The starting design was a nanobody of 124 residues, and its target was a STAS-like domain-containing protein from the Patescibacteria group, possibly just one domain of it. Modelling could not settle where on the target this nanobody sat. All structures and binding effects here were computed rather than measured, and they may be mistaken.

Target sequence: MIIQMSKFNTVLNGRPTAREAFLRLQQIINGSVEKEDITLDFMNVEVLTPSYADELLRALEGKYGSDKIKIINTSQAVLATIQAVK

Starting nanobody: QVQLQESGGGLVQAGGSLRLSCAASGRTFSIVTIGWFRQAPGKEREFVAAVLLRRGSTYYADSVKGRFTISRDNAKNTVFLQMNSLKPEDTAVYYCAGATRYFEPDNEEGYIYWGKGTQVTVSS

In silico complex, binder last:
Amino acid sequence: MIIQMSKFNTVLNGRPTAREAFLRLQQIINGSVEKEDITLDFMNVEVLTPSYADELLRALEGKYGSDKIKIINTSQAVLATIQAVK
Amino acid sequence: QVQLQESGGGLVQAGGSLRLSCAASGRTFSIVTIGWFRQAPGKEREFVAAVLLRRGSTYYADSVKGRFTISRDNAKNTVFLQMNSLKPEDTAVYYCAGATRYFEPDNEEGYIYWGKGTQVTVSS
């Protein structure tokens, strides 16, 4: 399944906001009847802060496994942020 | 933490074949993608092929589709690049690289572990 992160906001910041996004994603993922990958599409995401990235990715990778989480369409800045919080 | 070691490079005639190996050691459980990149003299490093280790999905640059095959050893921690129908244009240093998250397989910035490279030279 593909999740458009810009649907949450084009500026993704703050751990509380990331936690809320994770809870919404869980509802979407748990409503799926199959074991498909979870693709996070960062098209049109202008800003991703380290705190948001850390909170969201730790939660998703921890619950579903890192092999289930795919990341696409990042800007250079967004990609650098994601790599920094590993 | 993770070391990648390429082997199998060398000199080969045009039309020939080589098989490159990428052996991973260390904390390899975190690696989810192995990719191959190459850099010819005076050129930028370019994507060649990648494999998603747990799913087996493979990806190829257009320039090598149909000639190169990426695979992995079920015995673990080794990825192969079978290079057939080699051309002088394939002459480059070949690098294997490892990623801990799934990004677009051709985006080299998604790879954080890199081998030292192995030279492949294709003579006409």
């Amino acid at each position: 399944m593909i999740i458009q992160m810009s649907k949450f906001n084009t500026v993704l910041n703050g751990r509380p906001t990331a936690r809320e996004a994770f809870l919404r994603l869980q509802q979407i993922i748990n409503g799926s009847v199959e074991k498909e990958d979870i693709t996070l599409d960062f098209m049109n995401v202008e800003v991703l802060t380290p705190s948001y990235a850390d909170e969201l990715l730790r939660a998703l990778e921890g619950k579903y496994g890192s092999d289930k989480i795919k990341i696409i369409n990042t800007s250079q800045a967004v990609l650098a942020t994601i790599q920094a919080v590993k | 933490q993770v070391q990648l070691q390429e082997s199998g490079g060398g000199l080969v005639q045009a039309g020939g074949s080589l098989r490159l190996s990428c052996a991973a050691s260390g904390r390899t459980f975190s690696i989810v993608t192995i990719g191959w990149f190459r850099q010819a003299p005076g050129k930028e490093r370019e994507f060649v092929a990648a494999v998603l280790l747990r799913r087996g999905s493979t990806y190829y640059a257009d320039s090598v589709k149909g000639r190169f095959t990426i695979s992995r050893d079920n015995a673990k921690n080794t990825v192969f690049l079978q290079m057939n129908s080699l051309k002088p244009e394939d002459t480059a240093v070949y690098y294997c690289a490892g990623a801990t998250r799934y990004f677009e397989p051709d985006n080299e910035e998604g790879y954080i572990y890199w081998g030292k490279g192995t030279q492949v030279t294709v003579s006409s």

Residues are numbered sequentially along each chain, not by an antibody scheme. Substitutions always refer to the binder, and each variant was made from, and compared with, the best design so far.

With E104Y in place, predicted binding fell. The substitution traded an acidic side chain in CDR3 for an aromatic one. Neither version had a reliable placement on the target, so no contact could explain the loss.

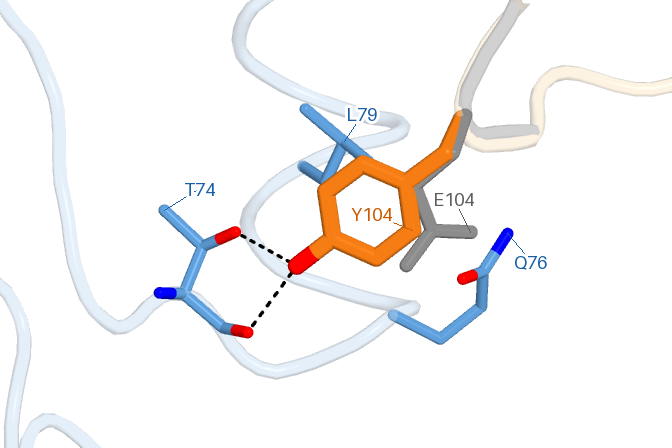
E104Y near target Thr74, Gln76 and Leu79, with the old binder laid onto the new pose; in the close-ups, old side chains are gray, new ones orange and target residues blue. The close-ups each come from a single predicted structure, whose polar contacts are dashed; the discussion ignores those that don't recur across predictions.

Under R101Y, the modelled interface became weaker. A flexible, positively charged CDR3 side chain gave way to a phenolic ring, but the binder's position remained uncertain. Tyrosine here was not enough on its own to anchor the loop.

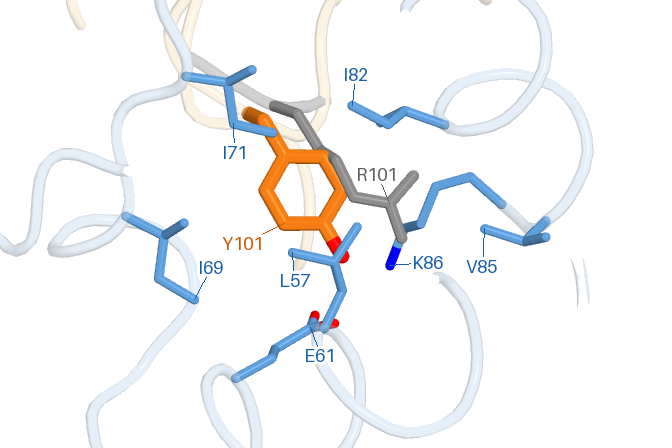
R101Y with target Leu57, Glu61, Ile69, Ile71, Ile82, Val85 and Lys86.

In the R54Y variant, predicted recognition of the target was poorer than in the starting design. This was the same chemical exchange, made in CDR2, and again there was no trustworthy binding arrangement to interpret.

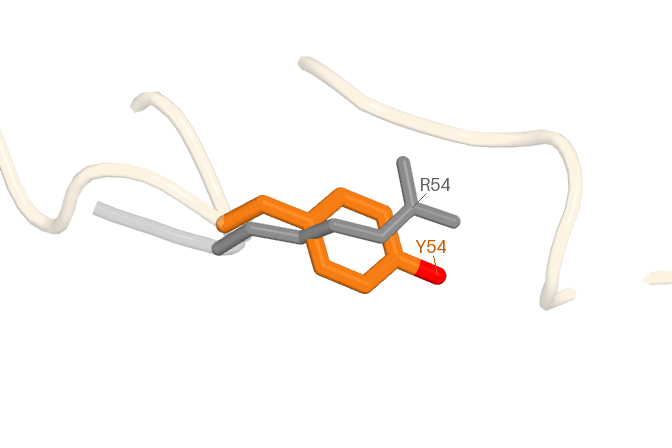
R54Y, with the old binder laid onto the new pose and no target residue close enough to draw.

Y102D probably left the binder holding the target less tightly, according to the prediction. It removed a ring from CDR3 and added a negative charge. The docking stayed unresolved, and the starting design remained the best design so far.

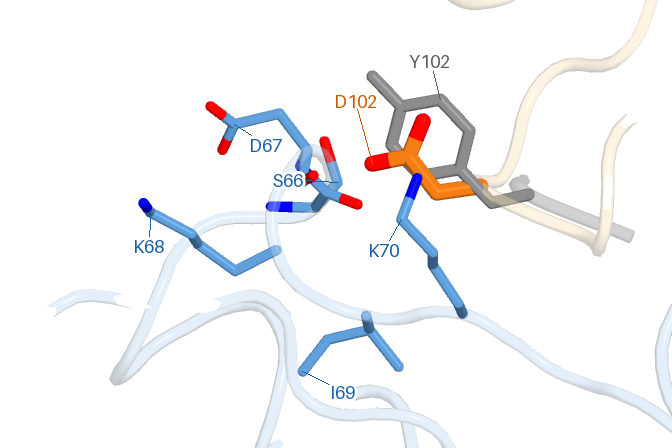
Y102D beside target residues Ser66 through Lys70.

In the computational screen, S57T/R101W/F103Y was predicted to strengthen binding greatly, and a well-defined complex emerged. The binder's Trp101, in CDR3, lay against target Leu57, Ile69, Ile82, Val85 and Lys86 and hydrogen-bonded to the backbone of Ile82. Nearby, its Tyr103 rested on target Ile71, Ile72, Thr74 and Leu79, with a hydrogen bond to Thr74. Its Thr57, in CDR2, made no consistent contact.

Tryptophan offers a broad nonpolar face and a ring NH donor, which plausibly suited this largely hydrophobic patch of helix and strand better than arginine or tyrosine. Because the substitutions came together, however, none could be credited alone. All three were carried forward.

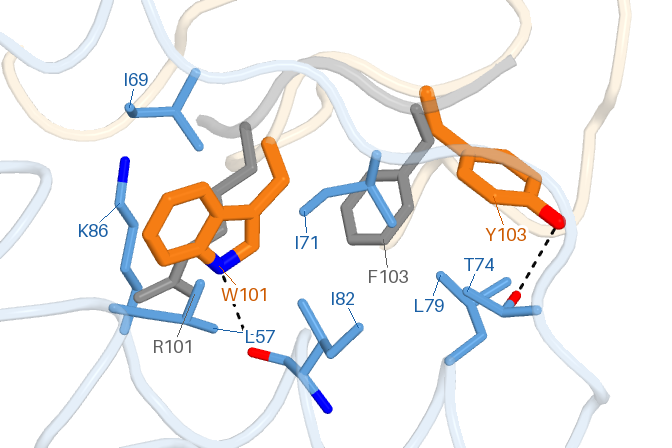
R101W and F103Y with target Leu57, Ile69, Ile71, Thr74, Leu79, Ile82 and Lys86.

With Y102R in place, predicted binding rose sharply. The old tyrosine had leaned on target Asp67, Ile69 and Lys70, while its backbone hydrogen-bonded to that of Ile71 in a target strand. Arginine kept this backbone pairing and the contacts with Asp67 and Lys70, and it added a salt bridge to target Asp37 and a hydrogen bond to the Asp67 backbone. In CDR2, the binder's Arg55 also gained a salt bridge to target Asp67.

These acidic partners apparently outweighed the nearby positive charge of target Lys70, a reading consistent with the earlier result for aspartate at this position. The variant became the best design so far.

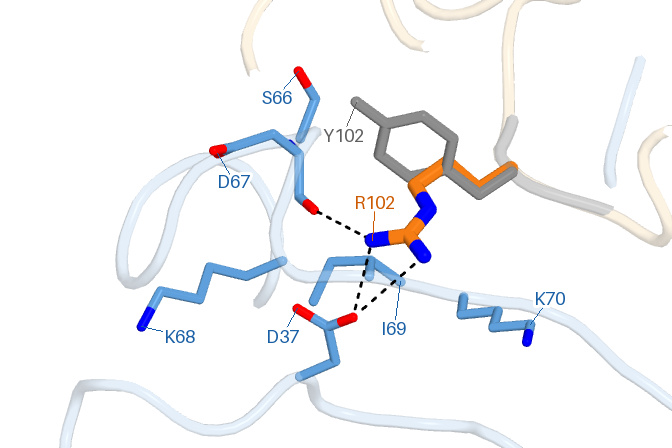
Y102R with target Asp37 and Ser66 through Lys70.

Under T100V, the computed interface became weaker. Valine resembles threonine in shape but lacks its hydroxyl, and it preserved both the backbone hydrogen bond and the packing with target Lys86. The neighboring binder residue Trp101, however, lost touch with target Val85. Threonine may have helped to position CDR3, although its own contacts did not show how.

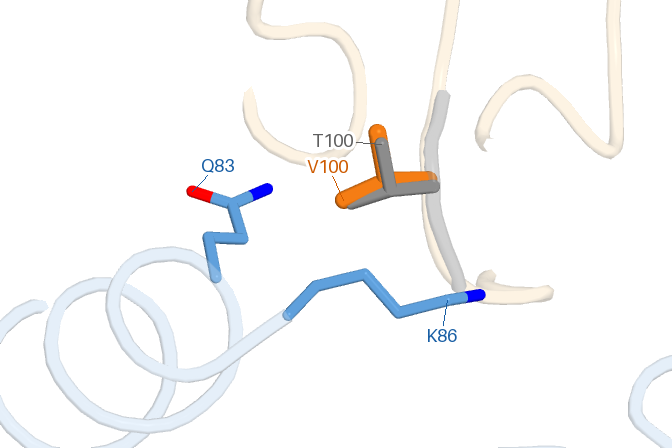
T100V with target Gln83 and Lys86.

In the V32N variant, predicted recognition was far poorer than in the best design so far. This CDR1 valine had only grazed target Ser66 and Lys86, and asparagine similarly grazed Ser66 and Asp67. The binder's Arg54 gained a hydrogen bond to target Ser66, but CDR3 lost the contacts of Trp101 with target Val85 and of Arg102 with target Asp67, where the side chains had been packed together. The hydrogen bond from binder Glu109 to target Gln76 also went. The valine may therefore have mattered mainly as a support for CDR3.

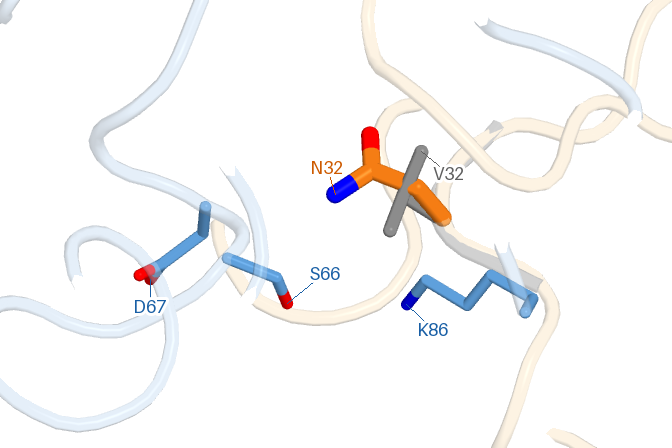
V32N with target Ser66, Asp67 and Lys86.

R54S/R55I/Y103L probably left the binder gripping the target much less tightly, the model indicated. In CDR2, Arg54 had rested on target Asp67, while Arg55 had formed salt bridges to Asp37 and Asp67 and a hydrogen bond to the Asp67 backbone. Serine and isoleucine merely brushed Asp67. In CDR3, leucine still reached target Ile71 and Leu79 but gave up Ile72 and Thr74. Binder Trp101 and Arg102 also lost some packing. Both charge pairing and surface coverage suffered, and their shares of the loss could not be separated.

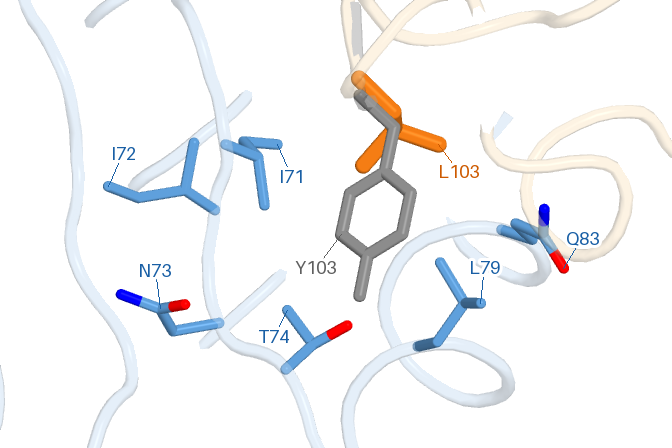
Y103L with target Ile71 through Thr74, Leu79 and Gln83.

In the screen, R102N was predicted to weaken binding. Asparagine retained the backbone pairing with target Ile71 and the contact with Lys70, but lost the Asp37 salt bridge and the interactions with Asp67. Binder Arg55 exchanged its hydrogen bond to the target Asp67 backbone for packing on that residue, and Trp101 picked up target Ile71. A shorter, neutral side chain apparently could not replace the reach and charge of arginine, so Arg102 stayed.

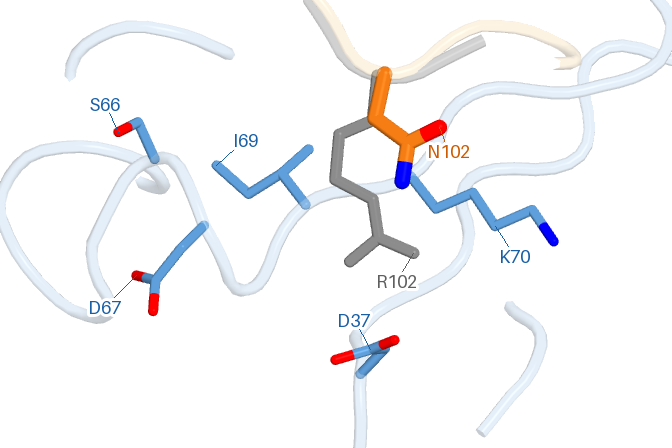
R102N with target Asp37, Ser66, Asp67, Ile69 and Lys70.

With R55Y/Y103N/E109S in place, predicted binding fell steeply, and the binder no longer had a dependable placement. The substitutions removed the charge that paired with target Asp37 and Asp67, the ring that covered Ile71 and Leu79, and the CDR3 glutamate that hydrogen-bonded to Gln76 and, through backbone, to Gln83. Any of these changes might have contributed.

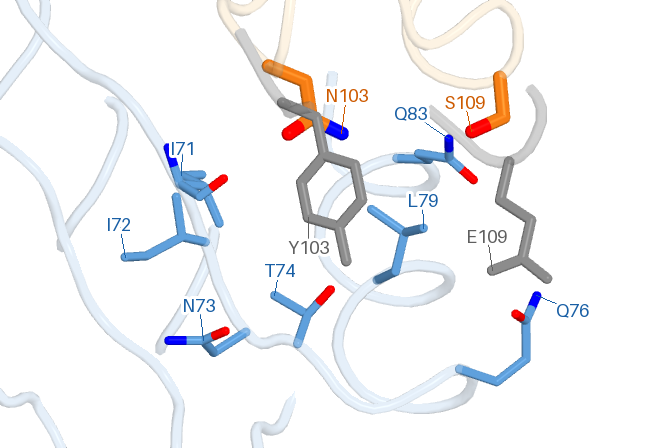
Y103N and E109S with target Ile71 through Thr74, Gln76, Leu79 and Gln83.

Under V32G, the modelled interface became weaker. Glycine gave up the valine's light touch on target Ser66 and Lys86. As with asparagine, binder Trp101 lost target Val85 and Arg102 lost its packing against target Asp67. New contacts appeared, including binder Ser30 against target Lys86, and a backbone hydrogen bond to target Gln83 shifted from binder Glu109 to Thr100. Both results at position 32 suggested that a branched, nonpolar side chain helped to seat CDR3.

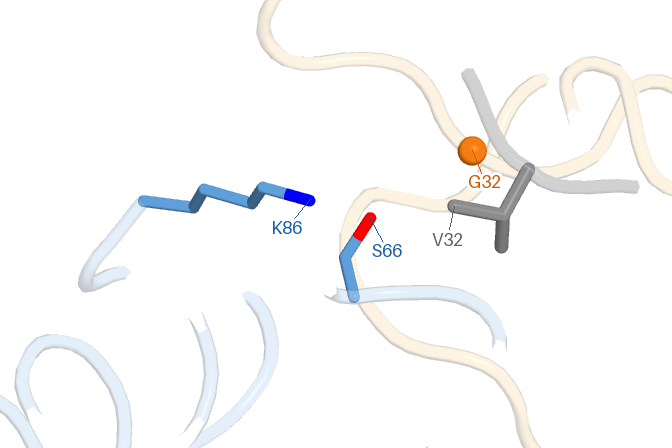
V32G with target Ser66 and Lys86.

In the G110E variant, predicted recognition was much poorer than in the best design so far. The CDR3 glycine had made a backbone hydrogen bond to Gln83 in a target helix, whereas with glutamate no convincing complex formed. Glycine permits close approaches and unusual backbone angles, and either might have been needed here.

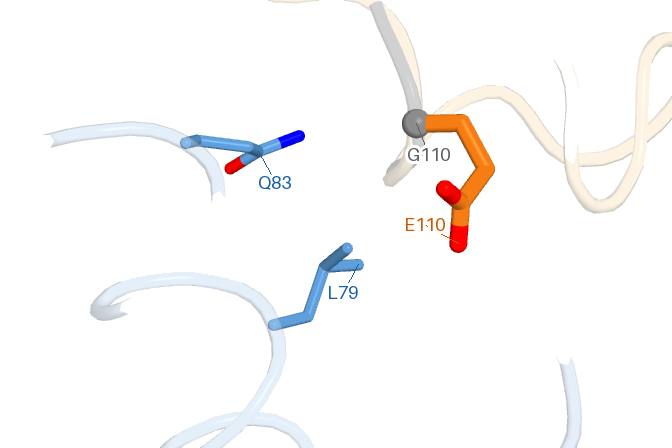
G110E near target Leu79 and Gln83, with the variant laid onto the earlier design's pose.

E104R probably left the binder attached far less tightly, and the prediction no longer fixed its position. The glutamate had only skimmed target Ile71, so its contacts did not explain so large a drop. Reversing a charge close to binder Arg102 and target Lys70 may have been unfavorable, and the earlier tyrosine had also removed this negative charge.

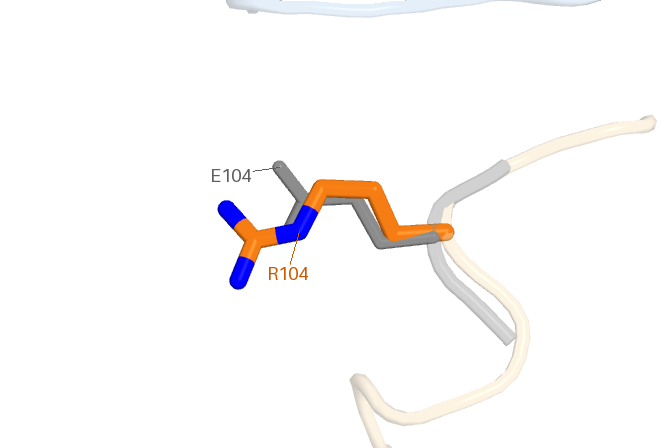
E104R, with the variant laid onto the earlier design's pose and no target residue close enough to draw.

In the computational screen, N107F was predicted to strengthen binding. The CDR3 asparagine had no persistent partner, whereas phenylalanine settled against Leu79 in a target helix. Binder Glu104 gained packing and a salt bridge with target Lys70, and Trp101 shifted from target Ile69 to Ile71. Binder Arg102 lost packing with target Asp67, as did Tyr103 with target Ile72. Covering the leucine and forming the new ion pair seemed to outweigh these losses, and Phe107 was carried forward.

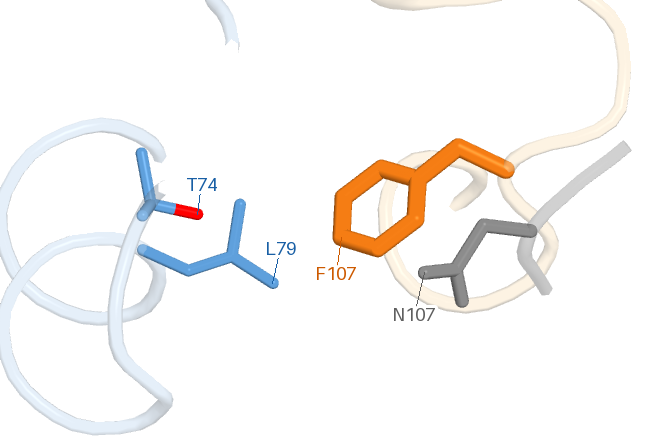
N107F with target Thr74 and Leu79.

With R55K/R102G/F107P in place, predicted binding fell heavily, and the complex became ill-defined. Lysine kept the charge at position 55 but lacked the broad guanidinium group that had paired with target Asp37 and Asp67. Glycine removed the other arginine bridging to Asp37, and proline replaced the ring on target Leu79 while constraining the backbone. No single substitution could be blamed.

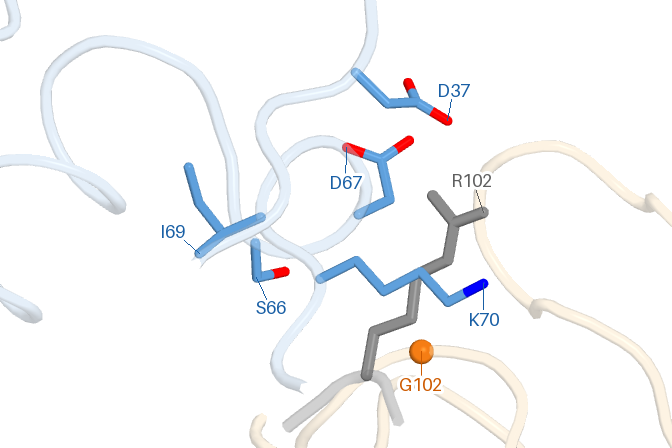
R102G near target Asp37, Ser66, Asp67, Ile69 and Lys70, with the variant laid onto the earlier design's pose.

The best design overall was therefore S57T/R101W/Y102R/F103Y/N107F. It had a confidently modelled interface and was predicted to bind far better than the starting nanobody.

Final sequence: QVQLQESGGGLVQAGGSLRLSCAASGRTFSIVTIGWFRQAPGKEREFVAAVLLRRGTTYYADSVKGRFTISRDNAKNTVFLQMNSLKPEDTAVYYCAGATWRYEPDFEEGYIYWGKGTQVTVSS

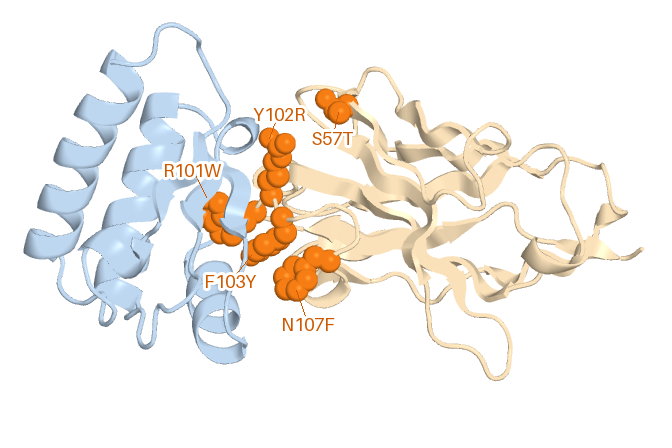
The whole final complex, with the target pale blue, the binder pale orange and side chains that differ from the start shown as orange spheres.

Taken together, the predictions favored a binder whose CDR3 covered the target's nonpolar surface with aromatic side chains. Tryptophan at 101 lay against target Leu57, Glu61, Ile71, Ile82, Val85 and Lys86, tyrosine at 103 covered Ile71 and Leu79, and phenylalanine at 107 joined it on Leu79. Of these gains, only the phenylalanine's was shown in isolation.

Alongside the rings, the predictions favored complementary charges: arginine at 102 for target Asp37, arginine at 55 for Asp37 and Asp67, and glutamate at 104 for Lys70. Backbone hydrogen bonds completed the interface, linking binder Thr100 to target Lys86, Arg102 to Ile71, and Glu109 and Gly110 to Gln83, against which binder Ile112 also rested.

The changes to avoid, on these predictions, were giving up the long, positive side chain at 102, replacing the acid at 104, putting glutamate in place of Gly110, and disturbing the binder's Val32 or Thr100, which appeared to help hold CDR3 against the target.